The target is the ribosomal processing cysteine protease Prp.

Target sequence: MIKVTVFRNDNGICKGFQCMGHAGYAGFGQDIVCAAVSVLVVNTINSIEEFTDDAIACEVKEENGDVKLEFTADISNESRLLVESMLLGLRGVEQEYGKDFIVIED

Starting nanobody, numbered sequentially along the chain: QVQLQESGGGLVQPGGSLRLSCAASGSISSIKAMGWYRQVPGKERELVATIGLVGRKNFADSARGRFTISRGNAKNTVYLQMNNLKPEDTAVYYCWSRLGRRRGSETWGQGTQVTVSS

Modelled complex:
Amino acid sequence: MIKVTVFRNDNGICKGFQCMGHAGYAGFGQDIVCAAVSVLVVNTINSIEEFTDDAIACEVKEENGDVKLEFTADISNESRLLVESMLLGLRGVEQEYGKDFIVIED
Amino acid sequence: QVQLQESGGGLVQPGGSLRLSCAASGSISSIKAMGWYRQVPGKERELVATIGLVGRKNFADSARGRFTISRGNAKNTVYLQMNNLKPEDTAVYYCWSRLGRRRGSETWGQGTQVTVSS
């Protein structure tokens, strides 16, 4: 099971997110749930890094690909949109494959 | 407060290969992208290749297909594998990193000479 967690302040503003775990949908190298989630998360982080000036801290565990991103200052409108785009895609994966493989905690 | 130390430069014949290494020390938790630029005397530094936090790579056209860039797992290191070297690749190669916030947050190594000559 993959767990995606979104961190928000009291006003609902995103402070960061993390993606941890393994879906277990198929054998190693053929898990389409893991692949779909990884592309969505990685592309979002790359887009924030490339297209915004937001201050971020990013941790990646190389052995399993677990990732955490935190906004260390105020999140830009551009980054808010990018995170919502990522969540739209992740909810689609959750709907298609079910909560045995991916859970989104927002 | 990040310091970058290059190694691996030298003299090589056309068609040869070199592997450059760069190690970061100091406040390494603030490092975002890392990469390599090069400079021919009398010209401005030019991009060779960069690699981001989650592995996104960018290459100058002159390097694409001949050079590869990688980043060390648990270490704040970046590597440039240069294959099929040409005399035009002769330059001082500088390790580069972007720290913290994008604006004004770059640091540079001291450079390592690469010379491609018969």

Every structure and binding outcome here is computed, and nothing has been measured.

## Round 1: Lys32→Glu

Lys32→Glu, in the nanobody's CDR1, is predicted to weaken binding. The substitution turns a positive charge negative, but neither the start nor the variant can be placed reliably on the target, so no contact explains the loss.

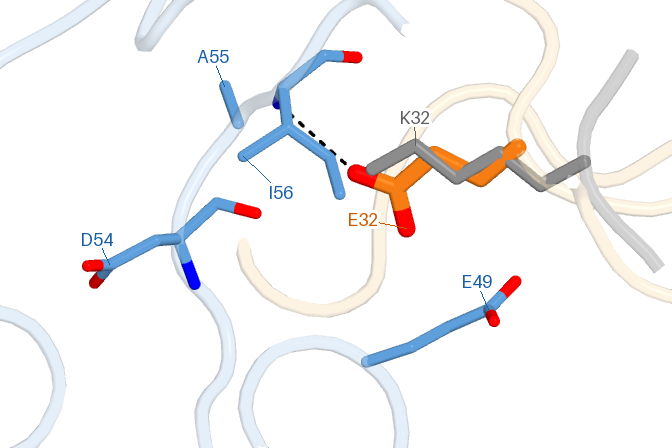
Lys32→Glu with target Glu49, Asp54, Ala55 and Ile56, showing the old side chain in gray, the new one in orange and target residues in blue. Each close-up shows one of several predicted models, with close polar atoms joined by dashes; the discussion ignores those that don't recur across predictions.

## Round 2: Arg56→Asn

With Arg56→Asn in CDR2, the nanobody is expected to be a weaker binder than the start. A long, charged side chain becomes short and neutral, but the binding geometry is too uncertain to say why that matters.

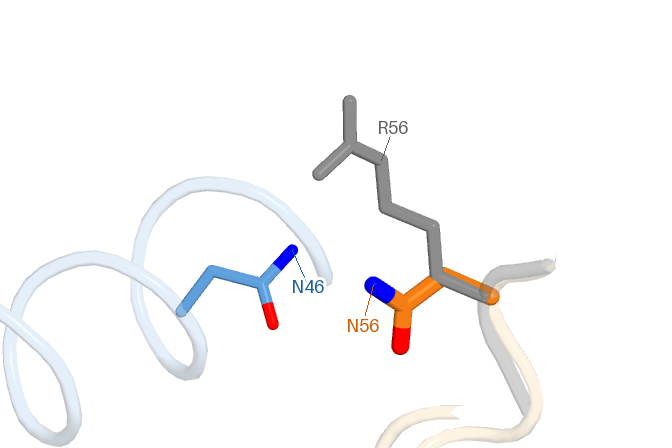
Arg56→Asn with target Asn46, the old binder overlaid on the new pose.

## Round 3: Arg102→His

Arg102→His in CDR3 leaves predicted binding about the same. Neither the arginine nor the shorter, mostly neutral histidine has dependable contacts to compare, and the starting design stays.

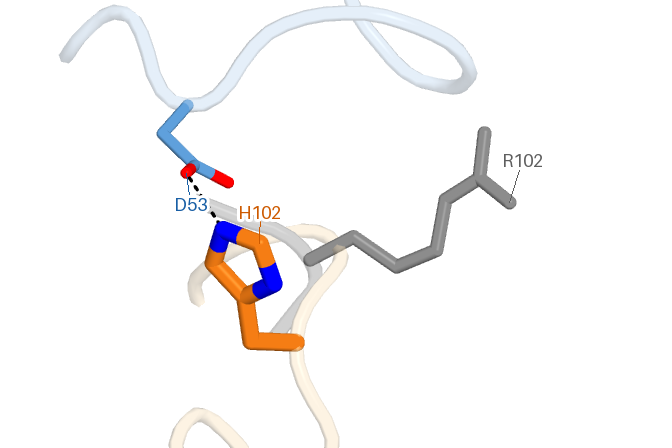
Arg102→His with target Asp53, the old binder overlaid on the new pose.

## Round 4: Leu53→Met

Leu53→Met in CDR2 is a predicted loss. Methionine is also hydrophobic, though unbranched and more flexible. With the pose still unresolved, the cause is unknown.

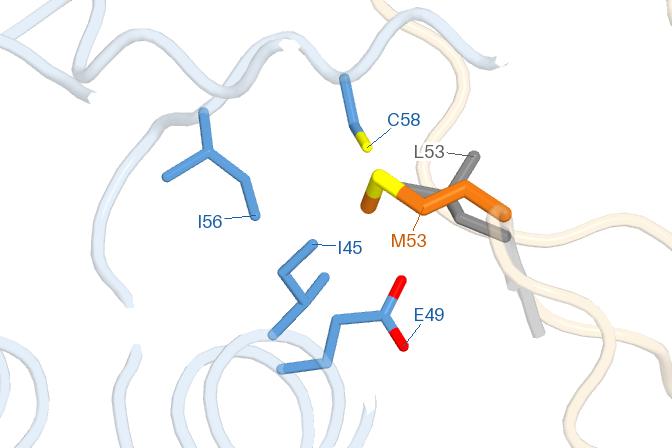
Leu53→Met with target Ile45, Glu49, Ile56 and Cys58.

## Round 5: Lys32→Arg/Ala33→Pro

The CDR1 pair Lys32→Arg/Ala33→Pro is predicted to strengthen binding and becomes the best design so far. A credible pose appears, with Pro33 resting against target Glu49 and Arg32 grazing target Glu49, Asp53 and Asp54. Arginine suits this acidic patch, and proline may stiffen the loop, but their contributions cannot be separated.

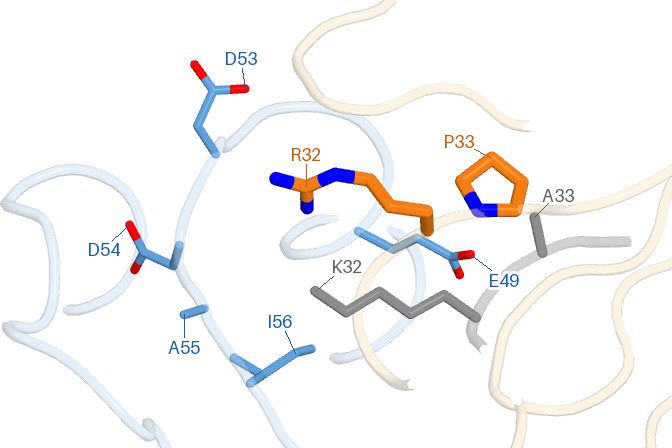
Lys32→Arg/Ala33→Pro with target Glu49, Asp53, Asp54, Ala55 and Ile56.

## Round 6: Leu53→Gln/Gly100→Tyr

Leu53→Gln/Gly100→Tyr, spanning CDR2 and CDR3, is predicted to diminish binding relative to the round 5 design, and the pose becomes uncertain. Leu53 lies against target Glu49, Ile56 and Cys58, and its backbone hydrogen-bonds to Glu49. Gly100 only brushes target Asp53. Polar glutamine may suit the leucine's partly hydrophobic site poorly, or tyrosine may crowd the space around position 100.

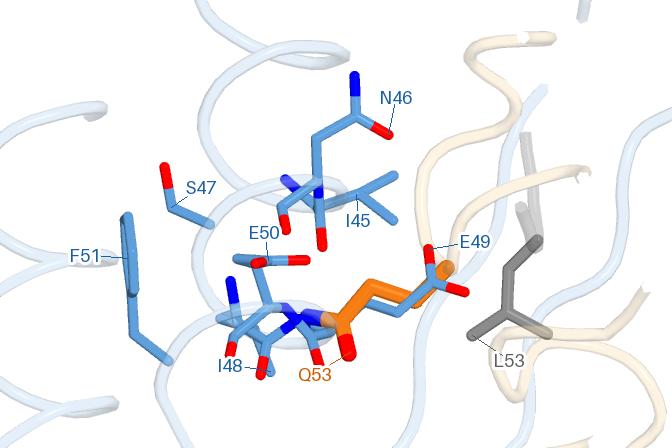
Leu53→Gln overlaid on the earlier pose, with the target stretch from Ile45 to Phe51.

## Round 7: Arg56→Gly

Arg56→Gly brings a large predicted loss. The arginine leans on Asn46 in the target's helix, while the glycine variant has no reliable placement. Removing the side chain gives up that contact and may also loosen CDR2.

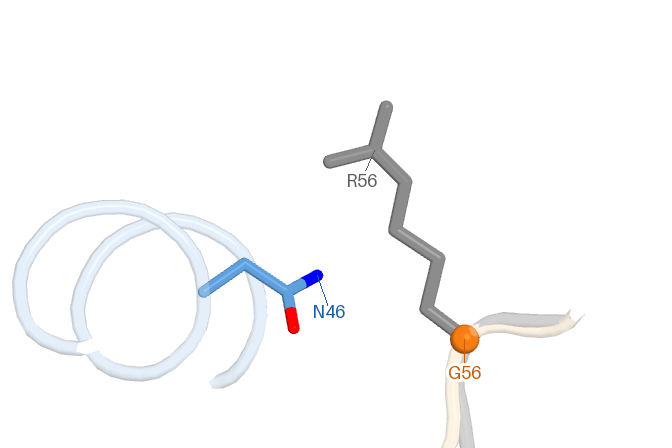
Arg56→Gly overlaid on the earlier pose, with target Asn46.

## Round 8: Leu53→Tyr/Arg101→Lys

Leu53→Tyr/Arg101→Lys is inferior by the score to the best design so far, and its pose is unclear. Tyrosine may be too bulky for the leucine's place beside target Ile56 and Cys58. In CDR3, Arg101 contacts target Phe51 and Thr52 and hydrogen-bonds to the Phe51 backbone, which lysine may not reproduce. Either substitution could be responsible.

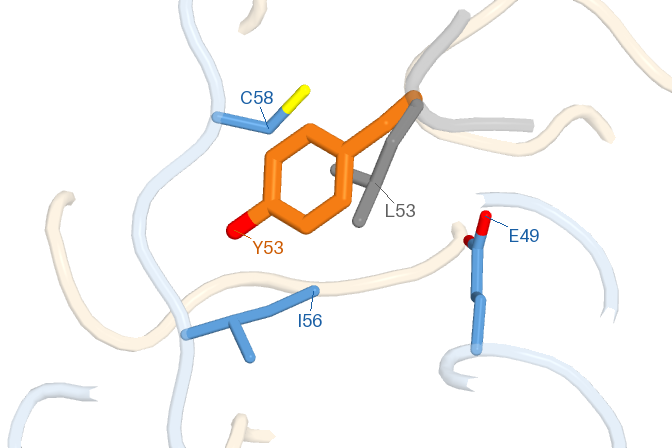
Leu53→Tyr with target Glu49, Ile56 and Cys58.

## Round 9: Gly52→Arg/Arg101→Gly

Gly52→Arg/Arg101→Gly is predicted to boost binding, and both substitutions are carried forward. In CDR2, Gly52 hardly reaches target Glu49, whereas Arg52 lies along it and forms salt bridges with both Glu49 and Glu50. Gly101 gives up the arginine's side-chain contacts, but its backbone keeps a hydrogen bond to target Asp53 and adds one to the backbone of target Thr52.

Elsewhere, binder Arg102 settles against target Glu50 with a backbone-to-backbone hydrogen bond, and binder Ser29 meets target Ala55. Binder Pro33 and Arg56 lose their close contacts with Glu49 and Asn46, respectively. The salt bridges are a plausible source of the gain, though neither substitution is tested alone.

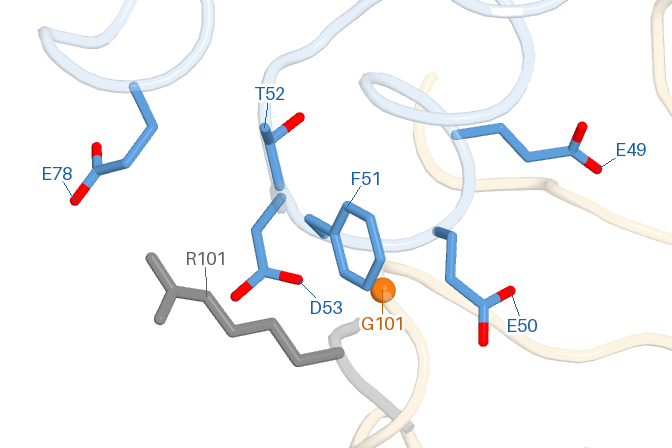
Arg101→Gly with target Glu49, Glu50, Phe51, Thr52 and Asp53.

## Round 10: Arg32→Tyr/Arg98→Met

Arg32→Tyr/Arg98→Met is expected to make a much weaker binder than the round 9 design. In that design, Arg32 hydrogen-bonds to the backbone of target Glu49, Thr52 and Asp54, and Arg98 in CDR3 forms a salt bridge with target Glu50. The variant has no dependable pose. Stripping two positive charges from an acidic interface probably explains this, although the share of each is unknown.

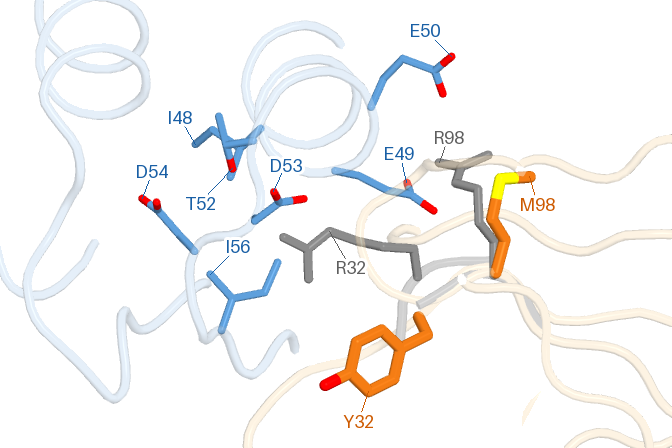
Arg32→Tyr/Arg98→Met overlaid on the earlier pose, with target Ile48, Glu49, Glu50, Thr52, Asp53, Asp54 and Ile56.

## Round 11: Arg98→Tyr/Gly100→Lys

Predicted binding falls sharply with Arg98→Tyr/Gly100→Lys, and the pose again becomes uncertain. Tyrosine cannot replace the salt bridge to target Glu50, and lysine adds bulk where Gly100 skims target Glu49, Thr52 and Asp53. Net charge is unchanged, which suggests that charge alone is not enough and that placement or fit matters.

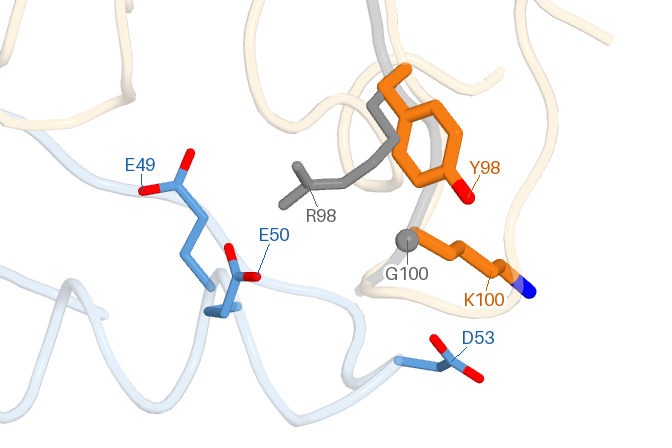
Arg98→Tyr/Gly100→Lys with target Glu49, Glu50 and Asp53.

## Round 12: Val54→Ser

Val54→Ser in CDR2 is a predicted gain and gives the new best design so far. Serine keeps the valine's contact with target Ile45 and adds a hydrogen bond to target Asn46, so a small hydroxyl seems well matched to this partly polar stretch of helix. Binder Arg32 also closes on target Asp53, and binder Arg52 on Asn46. The binder's Ser29 contact with Ala55 and its Gly101 bond to Thr52 disappear.

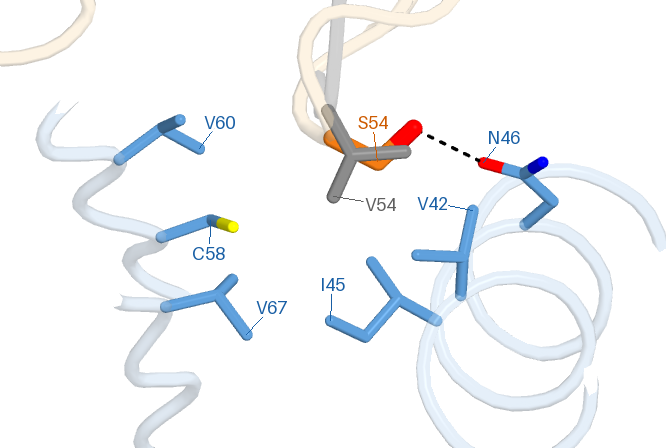
Val54→Ser with target Val42, Ile45, Asn46, Cys58 and Val60.

## Round 13: Arg56→Tyr

Arg56→Tyr is superior by the score to the round 12 design and is kept. The arginine has only a glancing contact with target Asn46 by now, while tyrosine sits against target Val42, a turn earlier in the helix. Binder Arg32 also gains a hydrogen bond to the backbone of target Ile48. Given the predicted losses with asparagine and glycine in earlier designs, position 56 appears to favor a large side chain, with no need for charge.

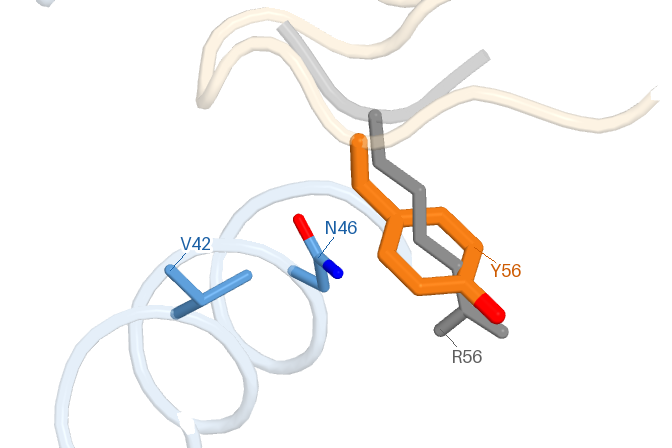
Arg56→Tyr with target Val42 and Asn46.

## Round 14: Ser54→Tyr

Ser54→Tyr is predicted to weaken binding greatly compared with the round 13 design. The ring touches target Val42 as well as Ile45, but the hydrogen bond to Asn46 is gone. Target Cys58 also loses its contact with binder Leu53 and its backbone hydrogen bond from the framework residue Asn73. The extra bulk probably levers the nanobody away from the target's strand.

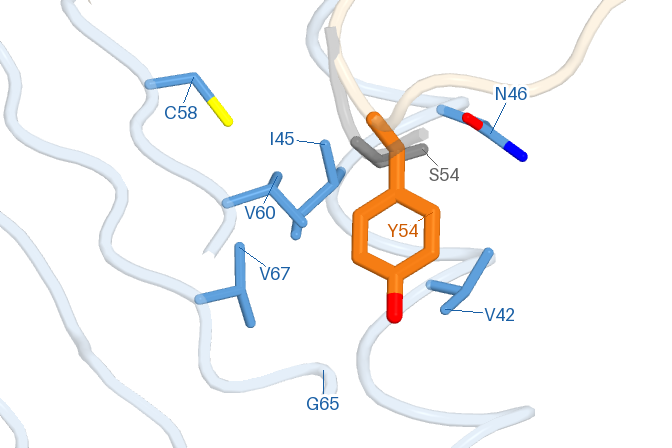
Ser54→Tyr with target Val42, Ile45, Asn46, Cys58 and Val60.

## Round 15: Gly101→Arg/Arg102→Lys

With Gly101→Arg/Arg102→Lys, the nanobody is expected to be a weaker binder. Arg101 adds contacts with target Phe51, Thr52 and Asp53, including a salt bridge to Asp53. Lys102 keeps the arginine's interactions with target Glu50 but loses Phe51. Meanwhile, binder Arg32 loses its hydrogen bonds to the Ile48 and Glu49 backbone and its contact with Asp53. The new salt bridge apparently does not make up for these losses.

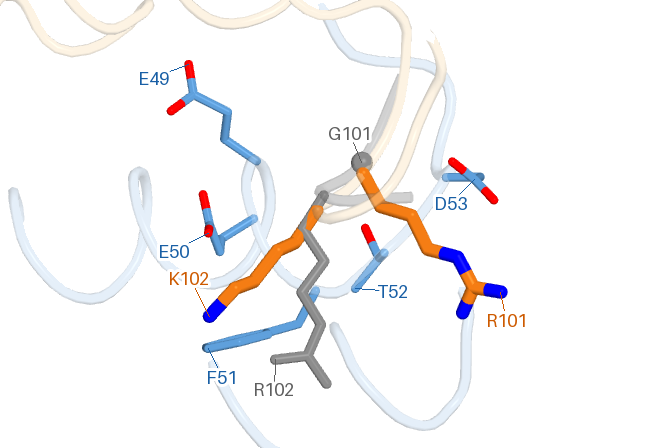
Gly101→Arg/Arg102→Lys with target Glu49, Glu50, Phe51, Thr52 and Asp53.

## Round 16: Gly100→His

Gly100→His is predicted to diminish binding by a wide margin. Glycine lightly touches target Glu49 and Asp53, and histidine only grazes Asp53. Binder Arg32 again loses its Ile48 hydrogen bond and Asp53 contact. These changes are modest for so large a drop, so the loop may also need glycine's small size or backbone freedom.

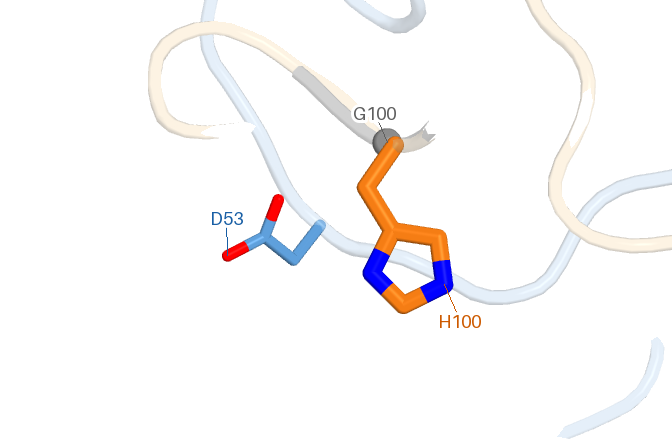
Gly100→His with target Asp53.

## What the predictions favor

The best design overall comes from round 13 and carries Lys32→Arg/Ala33→Pro/Gly52→Arg/Val54→Ser/Arg56→Tyr/Arg101→Gly. It has a confidently modelled interface and is expected to be a much stronger binder than the start.

Final sequence: QVQLQESGGGLVQPGGSLRLSCAASGSISSIRPMGWYRQVPGKERELVATIRLSGYKNFADSARGRFTISRGNAKNTVYLQMNNLKPEDTAVYYCWSRLGGRRGSETWGQGTQVTVSS

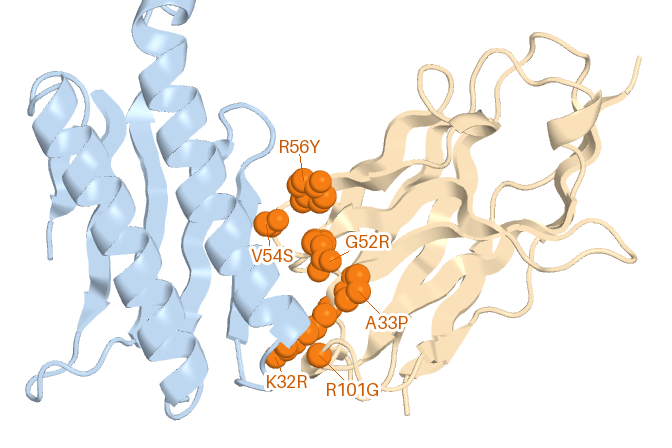
The whole final complex, with the target pale blue, the binder pale orange and the side chains that differ from the start as orange spheres.

The predictions favor arginines around the target's acidic helix end and the loop that follows. Binder Arg52 pairs with target Glu49 and Glu50, and binder Arg98 with Glu50. Binder Arg32 hydrogen-bonds to the backbone of target Ile48, Glu49, Thr52 and Asp54, while its neighbor Pro33 rests on Glu49. CDR3 adds backbone hydrogen bonds from Gly101 to target Asp53 and from Arg102 to target Glu50.

Along the rest of the helix and the nearby strand, fit appears to matter most. The favored binder residues are leucine at 53 against target Ile56 and Cys58, a small hydroxyl at 54 for target Asn46, and an aromatic ring at 56 over target Val42. Framework Asn73 secures the Cys58 backbone.

The predictions argue against bulk at binder position 54, a short side chain at 56, and replacing Leu53 or Gly100. They also disfavor giving up Arg32 or Arg98, though that evidence comes from paired substitutions. New contacts are best avoided when they come at the cost of Arg32's hydrogen bonds or the hold on target Cys58.